A nanobody against an SH3 domain-containing protein from Xanthomonadales

The starting design is a 115-residue nanobody that meets its target, an SH3 domain-containing protein from Xanthomonadales, with all three CDR loops and part of its framework. The structures here are computer models, so every effect on binding is a prediction rather than a measurement.

Target sequence: MLRAITGTVTRDVDAEDALPLTLQAGDQVRVGQAHPDWPDYFWCDDGGLCAGWVPRSVLQITGMLGIAKVEYCSNHLSARAGDPVRIMWKGDGFPSIWCENRDGDRGWIPYDALDIPPDQGVETQ

Starting nanobody: QVQLQESGGGLVQAGGSLRLSCAASGSIVSYNTMTWYRQAPGKQREWVATMLPDGNIKYASSVEGRFTLSRDNAKNTVYLQMNSLKPEDTAVYYCNLKDPAGQYWGQGTQVTVSS

Residues are numbered sequentially along each chain, not by an antibody scheme. The nanobody's CDR1 lies beside the target's H35 and P36, and CDR2 rests against the target's W43 and W53. CDR3 spans an aromatic patch (H35, W38, Y41 and W53) and an acidic loop (D14 to D17), which framework residues R45 and W105 also reach. All changes are in the nanobody, and each is made on the current lead, initially the starting design.

The first change is D99N in CDR3, where the aspartate only grazes the target's H35, W38, W53 and H76. The design ranks worse, so D99 stays. The asparagine, similar in size but uncharged, rests against the target's W38. That contact does not explain the decline.

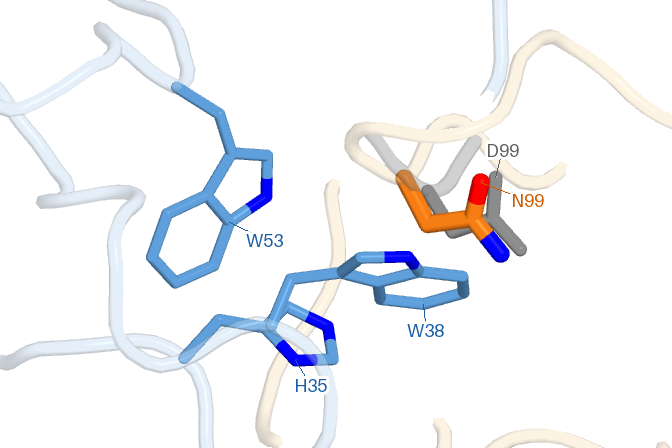
D99N near the target's H35, W38 and W53, with the old side chain gray, the new one orange and target residues blue. Each close-up shows one of several predicted models, with close polar atoms joined by dashes; the discussion ignores those that don't recur across predictions.

A101E replaces a CDR3 alanine that sits against the target's W38 and P95. Predicted affinity is far lower, and the change is dropped. The model finds no reliable way to seat this design. A long, charged side chain is probably a poor match for the nonpolar rings that the alanine's methyl group meets.

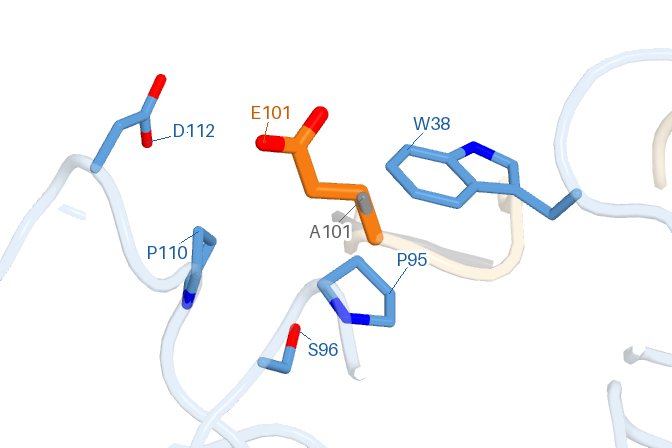
A101E with the target's W38, P95, S96, P110 and D112.

Y31D/L52M alters a CDR1 tyrosine touching the target's P36 and a CDR2 leucine touching its W43. The pair ranks better and becomes the current lead. Both new residues keep the same partners. Flexible methionine may fit the tryptophan ring more comfortably than branched leucine, but the contacts reveal no cause, and neither change can be credited alone.

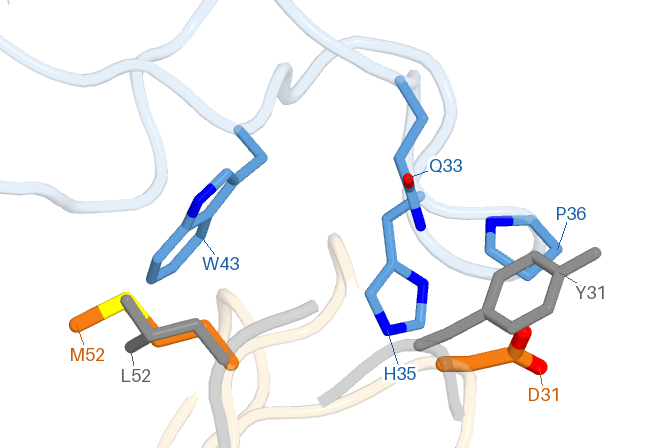
Y31D/L52M beside the target's Q33, H35, P36 and W43.

In A101E/Q103E, two CDR3 residues become acidic. A101 lies against the target's W38 and P95, while Q103 touches the target's A15 and hydrogen-bonds to D17 and the backbone of E16. This design ranks far worse and is set aside. Its placement is uncertain. A101E was already damaging alone, so the effect of Q103E is unknown, although a carboxylate would be expected to repel the acidic loop.

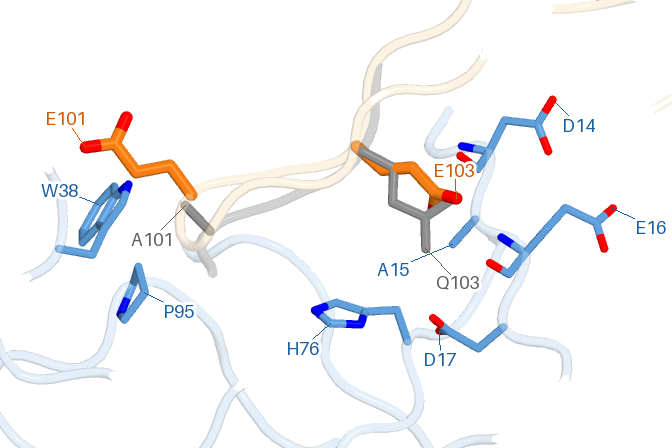
A101E/Q103E laid onto the earlier design's pose, with the target's D14, A15, E16, D17, W38, H76 and P95.

P53S changes the CDR2 proline that nestles against the target's W43 and W53. The result is a far lower predicted affinity, and the proline is kept. Serine still reaches the target's W53 but loses W43, and new contacts from the nanobody's W47 and K98 do not compensate. Proline likely offers both a nonpolar ring for the tryptophans and a restrained backbone for the loop.

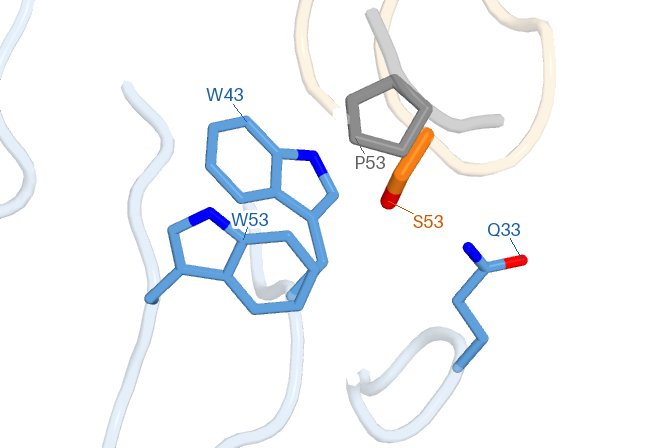
P53S next to the target's Q33, W43 and W53.

V29I adds a carbon to a CDR1 valine that has no consistent contact with the target. The ranking is essentially unchanged, and the current lead stands. Isoleucine also stays clear of the target, which probably explains the indifference. Elsewhere, the nanobody's W47 and M52 pick up the target's A18 and A51, respectively, with no evident benefit.

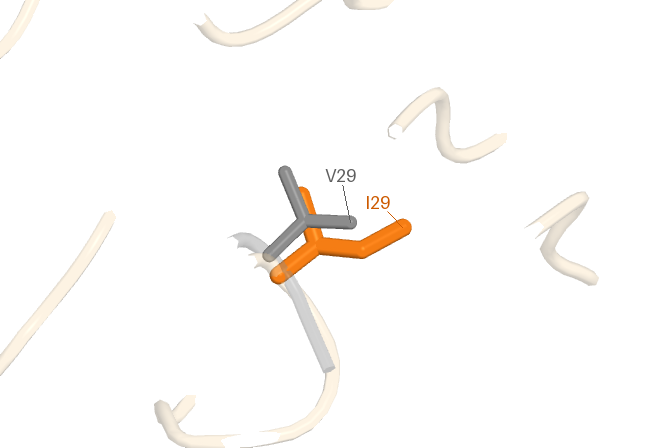
V29I, with no target residue close enough to be drawn.

D99N/P100L changes neighbors in CDR3. D99 brushes the target's H35, W38 and W53, and P100 sits among those same rings and Y41. Together the changes rank far worse and are discarded. No dependable pose emerges. Leucine preserves nonpolar character but not proline's compact ring, which could disturb the fit, though D99N may share the blame.

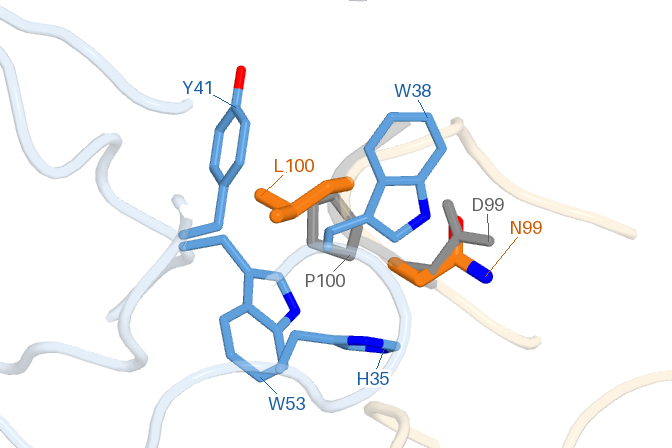
D99N/P100L laid onto the earlier design's pose, with the target's H35, W38, Y41 and W53.

Next comes N32Y/D99T. In CDR1, N32 hydrogen-bonds to the target's H35, while D99 lightly touches the aromatic patch. Predicted affinity is much lower, so neither change is retained. The model cannot settle on a binding arrangement. Bulky tyrosine may disrupt the hydrogen bond, or branched threonine may distort CDR3, and this design cannot distinguish the two.

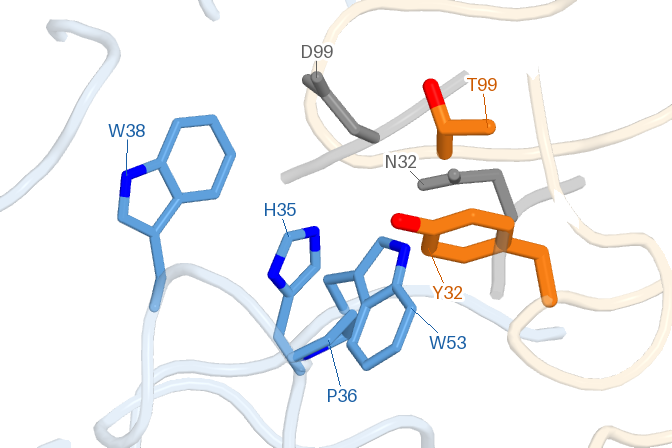
N32Y/D99T with the target's H35, P36, W38 and W53.

P100G removes the ring that lies against the target's H35, W38, Y41 and W53. This design ranks far worse than the current lead, which stays in place. Again there is no trustworthy pose, this time from a single change. Glycine has no side chain to fill the patch and allows the backbone much more freedom, and both effects probably matter.

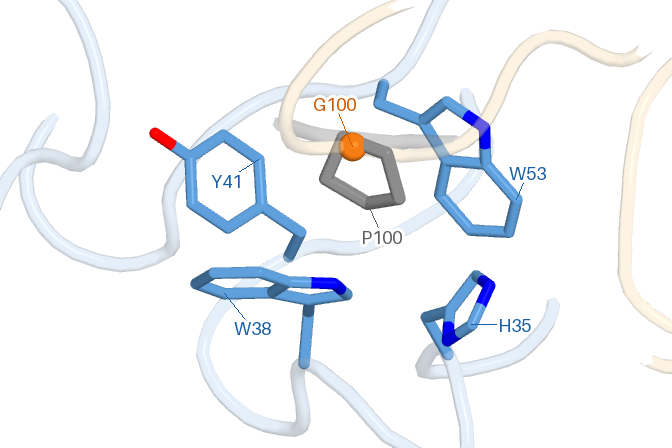
P100G laid onto the earlier design's pose, among the target's H35, W38, Y41 and W53.

T33I/Q103I replaces two polar residues. T33 in CDR1 makes only glancing contact with the target's W43 and W53, and Q103 touches the target's A15 and hydrogen-bonds to E16 and D17. Predicted affinity is far higher, making this the current lead.

I33 now lies against the target's A51, G52 and W53, and I103 against its D17 and H76. The nanobody's W47 gains the target's L19 and L49, and M52 gains A51. The nanobody's Y37 and K98 lose contacts with the target's E16, while its D54 is no longer close to the like-charged target D45. Burying more nonpolar surface plausibly outweighs the lost hydrogen bonds, but the credit belongs to the pair.

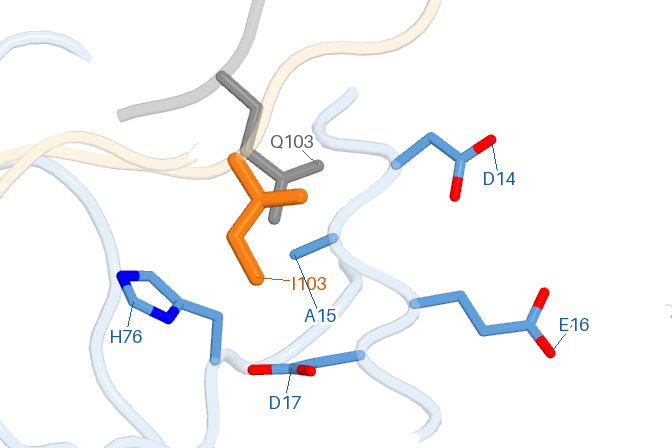
Q103I beside the target's D14, A15, E16, D17 and H76.

Both changes in P53V/N56R fall in CDR2, where P53 meets the target's W43 and W53 and N56 just reaches its R30. The design ranks far worse and is not carried forward. Valine keeps both tryptophan contacts, although the nanobody's I33 loses the target's W53. Arginine forms a salt bridge with the target's D45 but also approaches the positive R30. Repulsion could be responsible, as could the loss of proline's shape, which would agree with P53S.

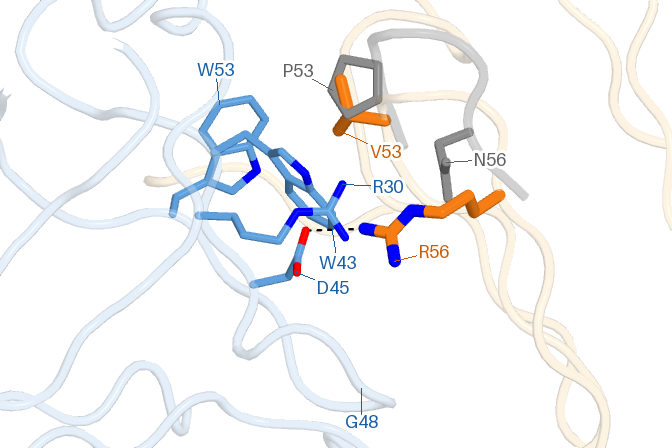
P53V/N56R with the target's R30, W43, D45, G48 and W53.

D31E/K58L lengthens the aspartate touching the target's P36 and replaces a CDR2 lysine that hydrogen-bonds to the backbone of the target's G48. With both changes, predicted affinity is far lower, and the current lead holds. Glutamate still touches P36 but comes near the target's negative D37. Leucine meets the target's L49 and cannot make the side-chain hydrogen bond. Either the repulsion or the missing bond might account for the drop.

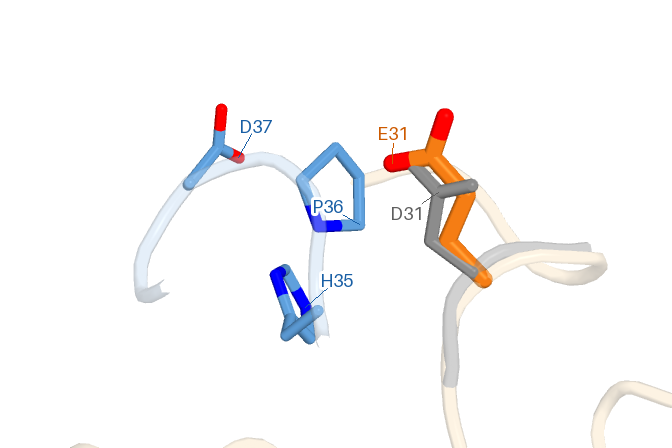
D31E near the target's H35, P36 and D37.

I33T/P100A restores threonine where I33 meets the target's A51, G52 and W53, and shrinks the proline in the aromatic patch. The combination ranks far worse and is left behind. The model gives it no convincing placement. Both changes remove nonpolar surface near the target's W53, a likely cost, but their simultaneous loss cannot show how much I33 contributes.

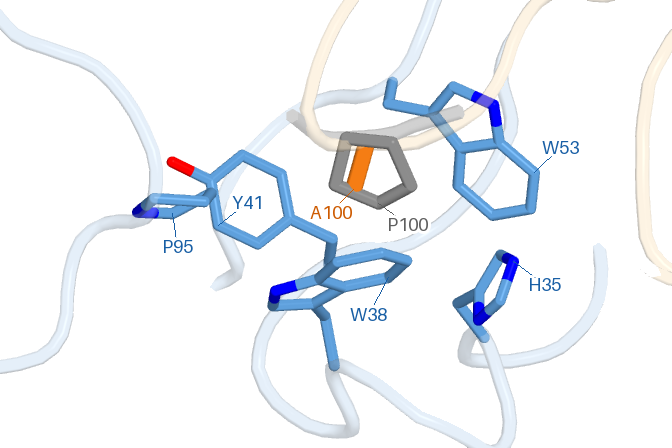
P100A laid onto the earlier design's pose, with the target's H35, W38, Y41, W53 and P95.

D99N is now made on the lead carrying Y31D/T33I/L52M/Q103I, in which D99 rests against the target's W38. It ranks better and becomes the current lead. Asparagine keeps that contact. The nanobody's Y37 gains a hydrogen bond to the backbone of the target's A18, K58 reaches the target's L49, and W105 reaches its E16, while I33 loses the target's A51.

The same change hurt the starting design, so its value depends on context. A neutral amide may be preferable once the surrounding changes hold this position against the tryptophan, although the contacts do not establish that.

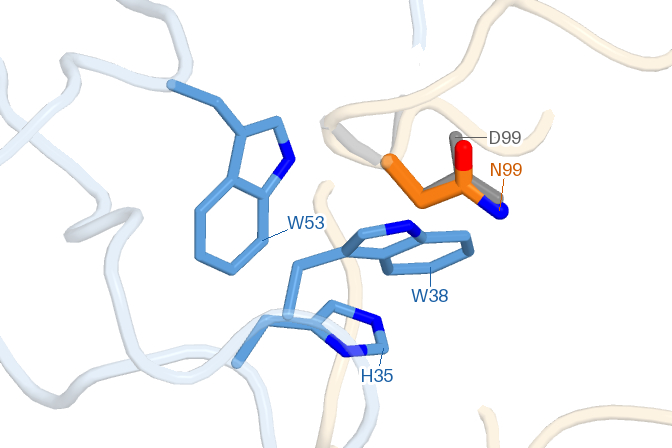
D99N with the target's H35, W38 and W53.

A101F puts an aromatic ring in place of the alanine that touches the target's W38. Predicted affinity is lower, so alanine remains. Phenylalanine reaches the target's W38, P95, P110, Y111 and D112, yet the nanobody's R45 loses its salt bridge to the target's D14, and Y37 loses its hydrogen bond to A18. The larger group may shift the nanobody, gaining local contact at the framework's expense.

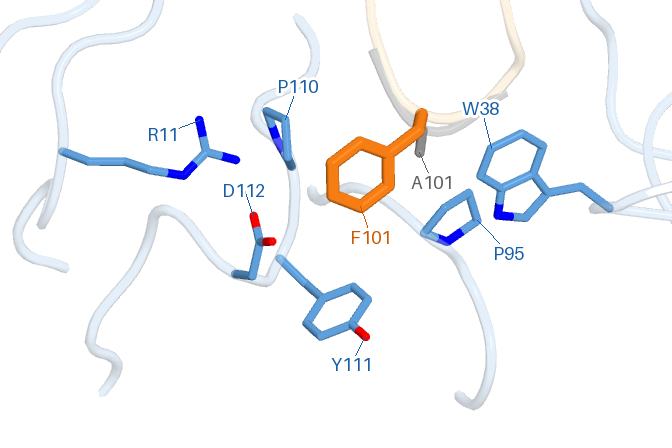
A101F among the target's R11, W38, P95, P110, Y111 and D112.

P100I substitutes a branched nonpolar residue for the proline lying against the target's H35, W38, Y41 and W53. This ranks far worse and is not adopted. Isoleucine retains all those partners and adds the target's P95, so missing contacts are not the explanation. Taken with the glycine, alanine and leucine designs, this suggests that proline's particular shape and backbone restraint matter more than nonpolar bulk.

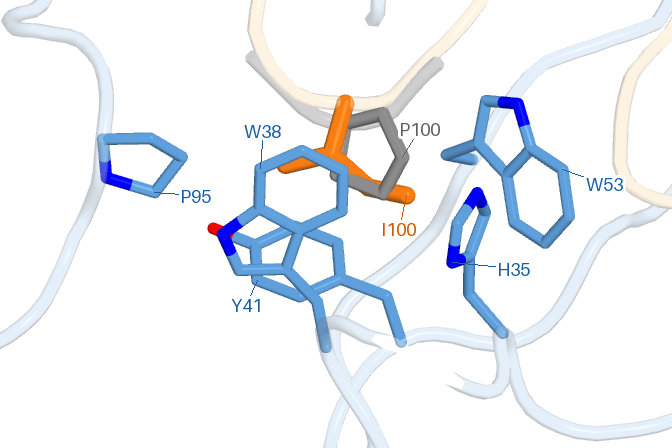
P100I with the target's H35, W38, Y41, W53 and P95.

The best design overall carries Y31D/T33I/L52M/D99N/Q103I. It ranks far better than the start, and its interface is modeled with confidence.

Final nanobody: QVQLQESGGGLVQAGGSLRLSCAASGSIVSDNIMTWYRQAPGKQREWVATMMPDGNIKYASSVEGRFTLSRDNAKNTVYLQMNSLKPEDTAVYYCNLKNPAGIYWGQGTQVTVSS

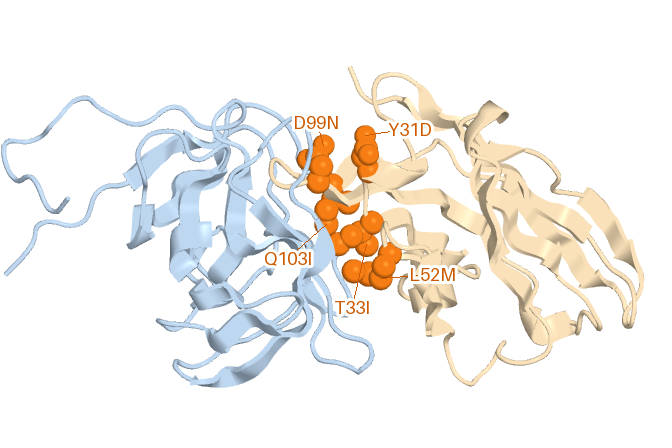
The final complex, with the target pale blue, the nanobody pale orange and side chains that differ from the start shown as orange spheres.

For this target, the predictions favor compact, rigid shapes against its aromatic rings: the nanobody's P100 in the patch formed by H35, W38, Y41 and W53, and its P53 against the target's W43 and W53. Position 101 does best as a small alanine beside the target's W38. Isoleucines at 33 and 103 are favored as a pair, as are D31 and M52, while N99 helps only in the later setting.

Around this core, the favored design keeps the nanobody's N32 hydrogen-bonded to the target's H35. The target's acidic loop is met by salt bridges from R45 and K98 and a hydrogen bond from W105, and the nanobody's W47 covers the target's L19 and L49. These supporting contacts were not tested individually. The predictions argue against replacing either proline or putting glutamate or a bulky ring at 101 and, less firmly, against placing like charges near the target's R30, D37 or acidic loop.